# A nanobody at the strands of FN3con

How do you grip a protein along its β-strands? A strand can offer backbone groups for hydrogen bonding, but its side chains make a mixed surface. At this site, valines lay among serines, threonines and charged residues, and a binder had to cover the greasy parts without stranding the polar ones. Our target was FN3con, a synthetic fibronectin type III domain, and our binder was a nanobody.

The target sequence: MHHHHHHLVPRGSPSPPGNLRVTDVTSTSVTLSWEPPPGPITGYRVEYREAGGEWKEVTVPGSETSYTVTGLKPGTEYEFRVRAVNGAGEGPPSSVSVTT

The starting nanobody: QVQLQESGGGLEQPGGSLRLSCATSGVISSLPAVGWYRQAPGKQRELVATFFRTGSAKYADFVEGRFTISRDNAKNTVYLQMNGLRPEDTAVYYCHAAEDERRLRATVKYWGQGTQVTVSS

A model of the two together, with the target as the first chain:
């Protein structure tokens, strides 16, 4: 029943990035690293916000598996999401939270 | 780094039951905390239950004894048994895990993709 084509995401949409992790934290920045999902990746969308805040986003080249978000408030919890993007579209995110 | 995968959501009638599962990629017994948050449309994400490394559990007040969190160390899985479901329990339920990153002097929270729980009115 569920194999009807009516609800398919674009074919070839990527899986979430693997092993999303925080590799560095300062009072004003957070560095994220991840592993590419299977298949060719054209880019990543890195999204972040403080609790209750608006999402901000940055586009990262598909050749990169790391990014440092800067300009953050000290002592503040942020949520980060990373989505992979390929020619078919963007996929679901992987997420972490950490306090600066 | 910890990967989390939820399952077990679905549609239920009021008074019904569901059991949510969350598989972890790491050694679940070594994590300082694992548990569940939920988010209903238009609301902020809120804590439901936490299972601590010590074996103790804590619940949000709205749980009112209806939900039970448990951990299976052999399967690296945390469960949320949800009984007495109400329409206001309708939400996406997220597994989360805390990990102390000693090198960073920080605790990082990891989130699952979420599983939908819908309780008919």
């Amino acid at each position: 029943m569920h194999h009807h084509h009516h609800h398919l995401v674009p074919r070839g949409s990527p899986s979430p990035p693997g092993n999303l992790r925080v590799t560095d934290v300062t009072s004003t920045s957070v560095t994220l690293s991840w592993e590419p999902p299977p298949g060719p990746i054209t880019g990543y969308r890195v999204e972040y916000r403080e609790a209750g805040g608006e999402w901000k986003e940055v586009t990262v080249p598909g050749s990169e598996t790391s990014y440092t978000v800067t300009g953050l408030k000290p002592g503040t919890e942020y949520e980060f999401r990373v989505r992979a993007v390929n020619g078919a579209g963007e996929g679901p995110p992987s997420s972490v939270s950490v306090t600066t | 780094q910890v990967q989390l995968q939820e399952s077990g959501g679905g549609l239920e009638q009021p008074g019904g039951s569901l059991r949510l599962s969350c598989a972890t990629s790491g050694v679940i017994s070594s994590l300082p905390a694992v548990g569940w948050y939920r988010q209903a449309p238009g609301k902020q994400r809120e804590l439901v239950a936490t299972f601590f490394r010590t074996g103790s559990a804590k619940y949000a007040d709205f749980v009112e004894g209806r939900f039970t969190i448990s951990r299976d160390n052999a399967k690296n899985t945390v469960y949320l048994q949800m009984n007495g479901l109400r329409p206001e329990d309708t939400a996406v339920y997220y597994c989360h895990a805390a990990e102390d990153e000693r090198r960073l002097r920080a605790t990082v929270k990891y989130w699952g993709q979420g599983t939908q729980v819908t309780v008919s009115s």

All structures here were computed, as was every verdict on binding; nothing was measured. Numbering runs sequentially along each chain, without an antibody scheme.

At the start, the binder's CDR3 residues L104, V108 and Y110 lay against a target patch that included V22, V96 and V98. Binder K109 and framework W111 made backbone hydrogen bonds to target S97 and S95, while binder R45 formed a salt bridge with target E79. In each round, a script changed the working design, meaning the best one so far.

## CDR3 along the target's strands

Round 1 put K109Y and Y110L into the binder, which weakened predicted binding. K109 had formed a salt bridge with target E77, and Y110 had rested on target V96. Tyrosine could not supply that charge, and leucine offered no ring. Either loss might have mattered, but the variant could not be placed reliably, so its contacts were unknown.

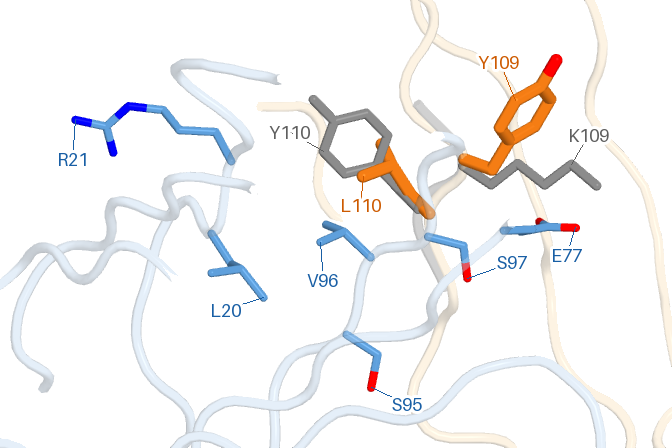
K109Y and Y110L laid onto the earlier pose near target E77, V96 and S97, with old side chains gray, new ones orange and target residues blue. These views use one predicted model apiece and draw its polar contacts as dashes; the description keeps to bonds found in a majority of the models.

In round 2, the L104F and V108H variant was compared with the working design, and its computed binding was far worse. L104 had touched target V22, T23 and D24, while V108 had sat against V22, V96 and V98. No trustworthy pose emerged. A polar histidine among valines seemed a poor match, though the bulkier phenylalanine could also have contributed.

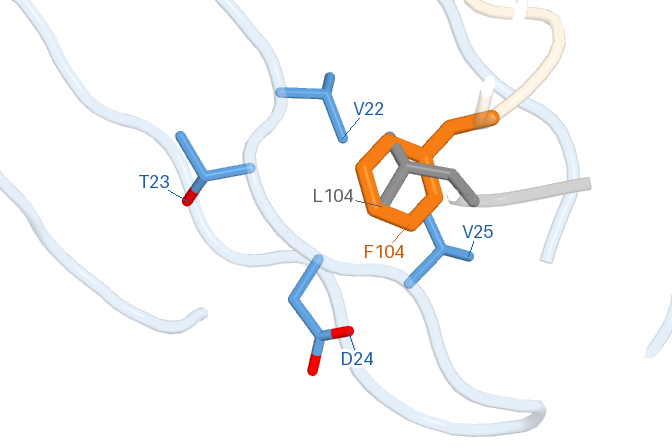
L104F beside target V22, T23, D24 and V25.

After round 3's L104Q and Y110W, predicted binding was worse than the working design's. The pose was again uncertain. Glutamine brought an amide to where leucine had met target V22, and tryptophan enlarged the ring that had met V96, so both polarity and size were suspects.

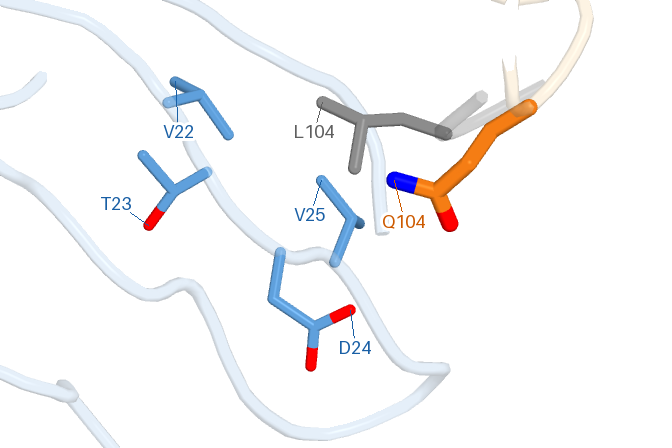
L104Q laid onto the earlier pose beside target V22, T23, D24 and V25.

Introducing T107Y and Y110R in round 4 sharply lowered the expected affinity. Binder T107 had only grazed target S97 and V98. With no dependable pose, we could only infer that a large ring there, or a charge replacing the ring on target V96, fitted badly. The starting nanobody remained the working design.

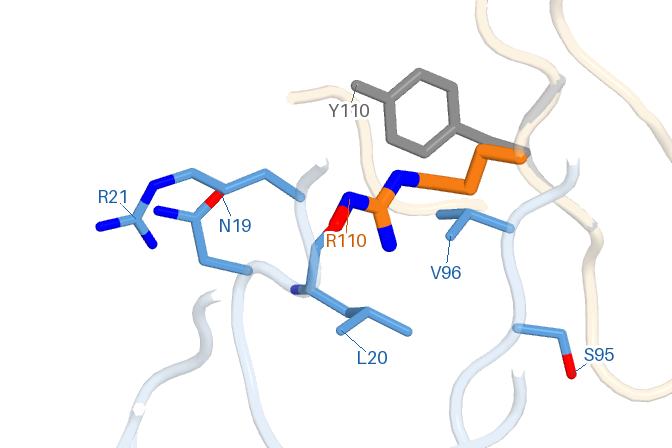
Y110R near target L20, R21, S95 and V96.

## The base and middle of CDR3

In the model, round 5's A98D and E99L appeared to leave the binder better at binding. Neither position touched the target steadily, before or after. Elsewhere, binder K109 lost its salt bridge to target E77, and binder R45 came near the like-charged target R81. Those contacts did not explain the gain; an effect on loop shape was one possibility. Both changes were carried forward.

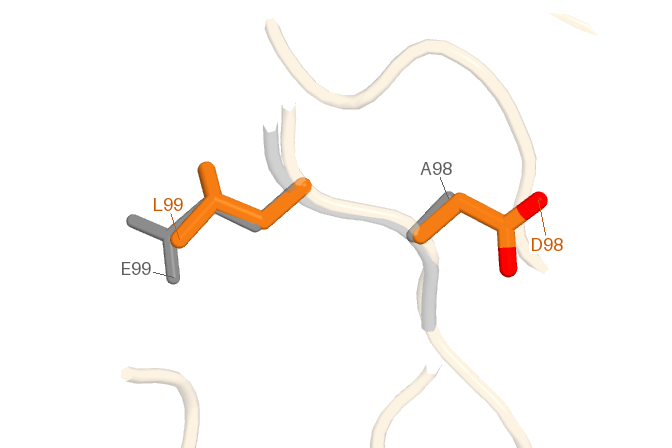
A98D and E99L, with no target residue close enough to draw.

Round 6 brought L104M and K109F, and predicted binding weakened greatly. L104 had by now extended its contacts to target V25, while K109 still lay against target S97 and bonded to its backbone. Methionine gave up leucine's branched shape, and phenylalanine put a nonpolar ring by a serine. Without a reliable pose, neither could be singled out.

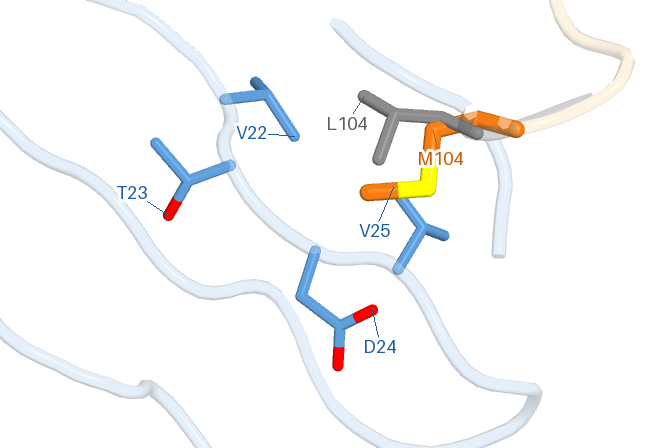
L104M laid onto the earlier pose beside target V22, T23, D24 and V25.

Round 7's variant, L104Y with K109N, was also judged far worse in the computation, and its placement was unresolved. Tyrosine may have been too bulky for the stretch from target V22 to V25. Asparagine was polar, but lacked the length and charge of the lysine beside target S97.

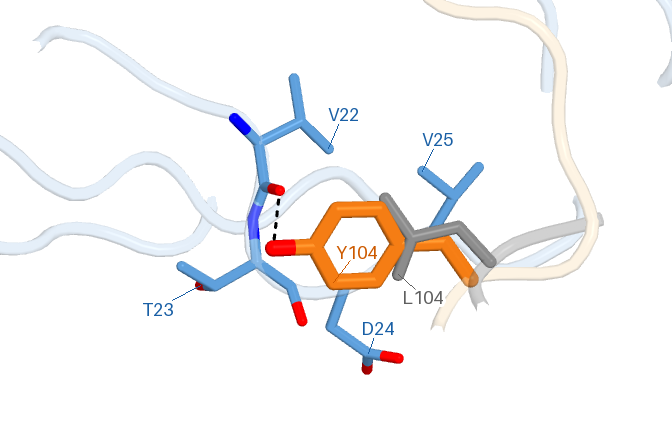
L104Y next to target V22, T23, D24 and V25.

With L104I and K109P in round 8, modelled binding fell far below the working design's. No convincing pose was found. Proline has no backbone NH and constrains the chain, so it could well have disrupted the pairing with target S97. That left the subtler leucine-to-isoleucine change impossible to judge.

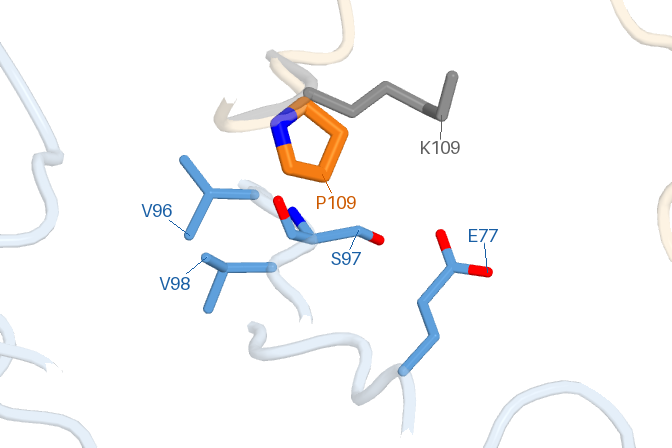
K109P laid onto the earlier pose near target E77, V96, S97 and V98.

Introducing L99E and R105G in round 9 lowered the predicted affinity. Neither the old nor the new residues made lasting target contacts. Restoring glutamate may have undone part of round 5's benefit, or glycine may have loosened the loop next to L104. We could not separate the two.

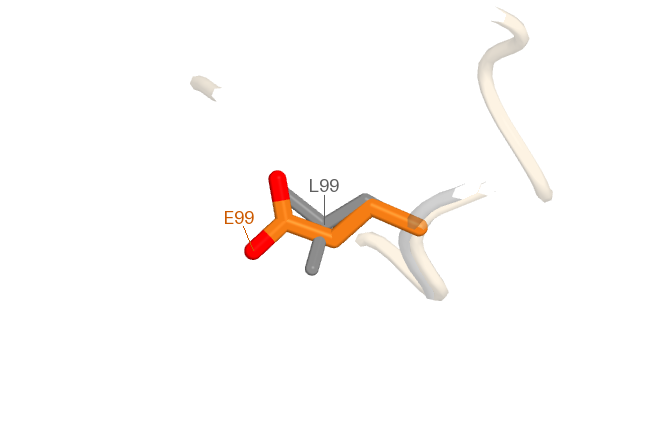
L99E, with no target residue near enough to show.

In round 10, K109R and Y110D appeared to leave the modelled binder far worse at binding, and its pose was uncertain. Arginine preserved the positive charge beside target S97. Aspartate, however, replaced the ring on target V96 with a small carboxylate that is costly to shield from water, making it the likelier culprit.

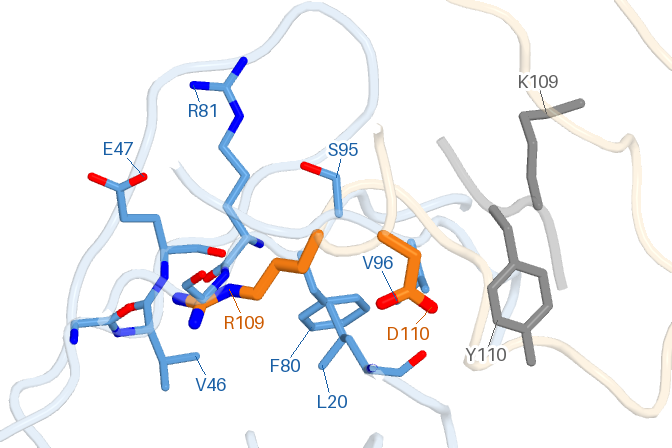
K109R and Y110D laid onto the earlier pose, with target residues including L20, R81, S95 and V96.

Round 11 made D100Y and A106V, which strengthened predicted binding. Binder A106 had scarcely reached target V98, whereas valine, with two more methyl groups, settled against it. That added hydrophobic contact was a plausible cause. But position 100 had also changed, though it stayed out of steady contact, and binder R45 no longer lay near target R81. The pair joined the working design.

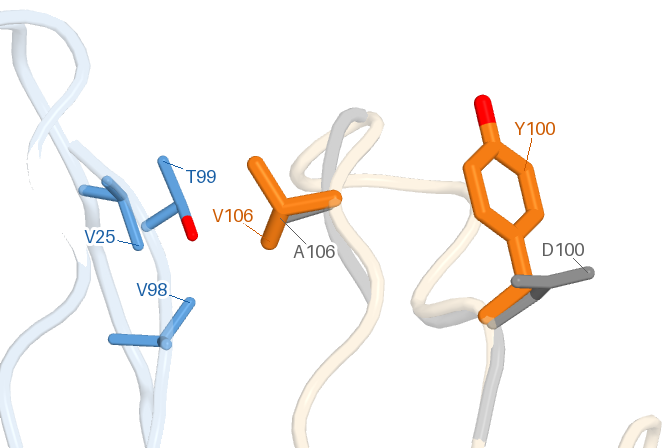
A106V and D100Y, with target V25, V98 and T99.

## The backbone pairing and its neighbours

For round 12, the F52P and K109R variant was set against that design, and its computed binding was better. Position 52, in CDR2, had no steady target contact either way. R109 kept the backbone bond to target S97 and restored packing against it, which lysine had lost in the previous round. Binder Q1, meanwhile, lost touch with target R21. Arginine's longer reach might have helped, but so might proline, indirectly. We kept both, and round 10's loss now pointed more firmly to Y110D.

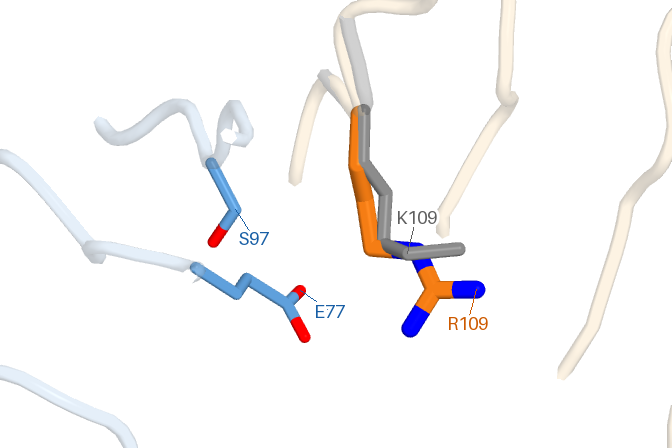
K109R near target E77 and S97.

After round 13's T107H and Y110R, predicted binding was far worse than the working design's. Histidine only brushed target S97, V98 and T99, much as threonine had brushed the first two. R110 hydrogen-bonded to the backbone of target L20 but gave up the contact with V96. Binder R109 also stopped packing against S97, although L104 regained target D24. The new hydrogen bond seemed poor compensation for the lost packing.

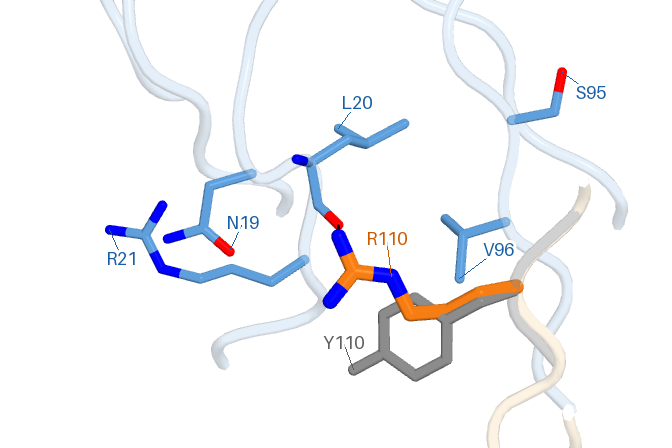
Y110R among target N19, L20, R21, S95 and V96.

Introducing V108L and Y110F in round 14 kept the expected affinity about the same. Leucine still touched target V22 and exchanged V96 for V98. Phenylalanine stayed on V96, suggesting that the ring mattered more than tyrosine's hydroxyl. Elsewhere, binder L104 gained target D24, R109 lost its packing on S97, and R45 approached target R81. The working design stood.

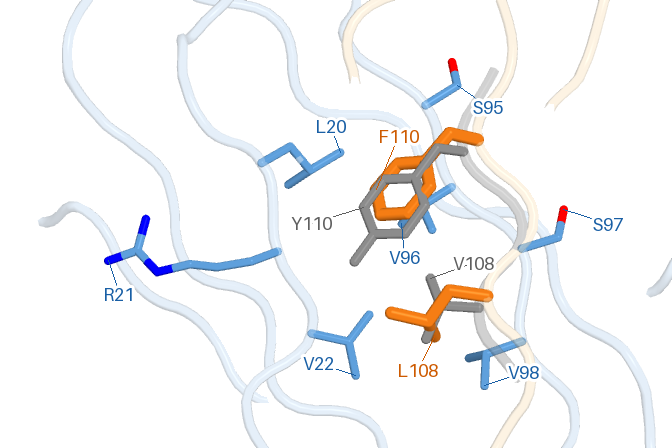
V108L and Y110F with target V22, V96, S97 and V98.

In the model, round 15's T107S and R109S left the binder far worse at binding. Yet S107 still skimmed target S97 and V98, S109 kept both the backbone bond and the packing with S97, and binder Q3 gained a contact with target N19. The contacts gave no explanation. Perhaps the smaller serines held the extended loop less firmly.

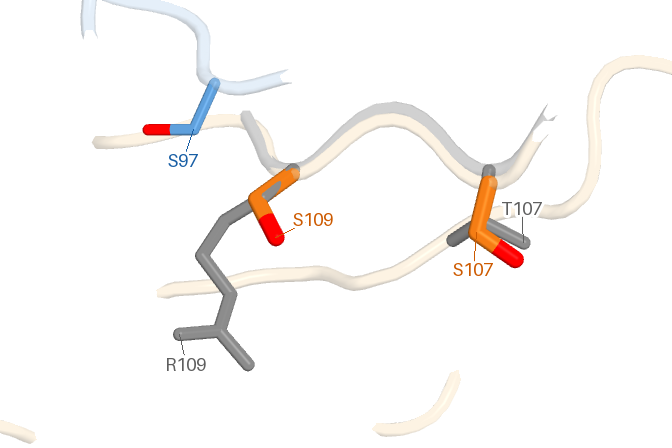
R109S and T107S beside target S97.

Round 16 placed L104W and Y110W in the binder, greatly weakening predicted binding. Leucine had rested on target V22 and T23, and tyrosine on V96. The variant had no reliable pose, and the indole rings may have been too large at either position.

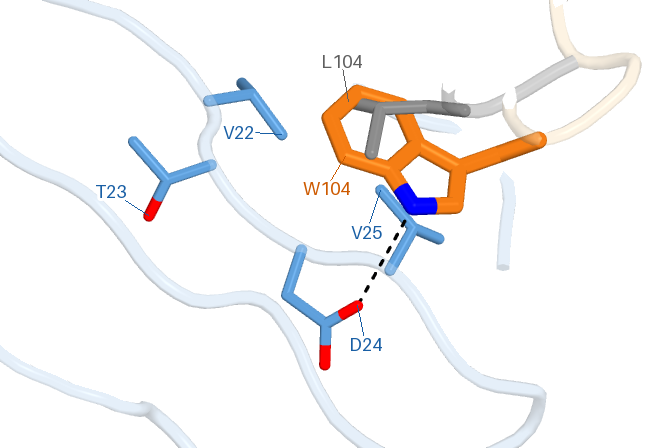
L104W by target V22, T23, D24 and V25.

## The whole interface

The best design was the one from round 12, carrying F52P, A98D, E99L, D100Y, A106V and K109R. Its interface was predicted with confidence, and its computed binding was far better than the starting nanobody's.

The final sequence: QVQLQESGGGLEQPGGSLRLSCATSGVISSLPAVGWYRQAPGKQRELVATFPRTGSAKYADFVEGRFTISRDNAKNTVYLQMNGLRPEDTAVYYCHADLYERRLRVTVRYWGQGTQVTVSS

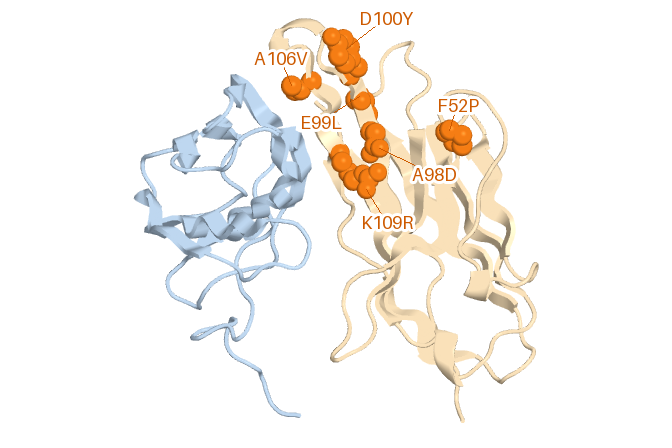
The final complex, with the target pale blue, the binder pale orange and side chains that differ from the start as orange spheres.

So what did this target want? Because changes came in pairs, the lessons for single positions remained inferences. The predictions favored moderate hydrophobic side chains along the binder's CDR3: leucine at 104 on target V22 and T23, valine at 106 on V98, valine or leucine at 108 by V22, and tyrosine or phenylalanine at 110 on V96.

They also favored backbone pairing from binder 109 and W111 to target S97 and S95, with a long, basic residue at 109, although its salt bridge to E77 appeared dispensable. The framework added R45's salt bridge to target E79 and Q113's hydrogen bond to the backbone of target P93. Away from the target, P52, D98, L99 and Y100 accompanied predicted gains for unclear reasons.

The predictions argued against a charge or tryptophan at 110, histidine at 108, and proline or a short polar residue at 109. Every variant that replaced L104 or T107 was also predicted to bind worse. What they favored overall was a well-paired backbone, flanked by nonpolar side chains sized to the target's valines.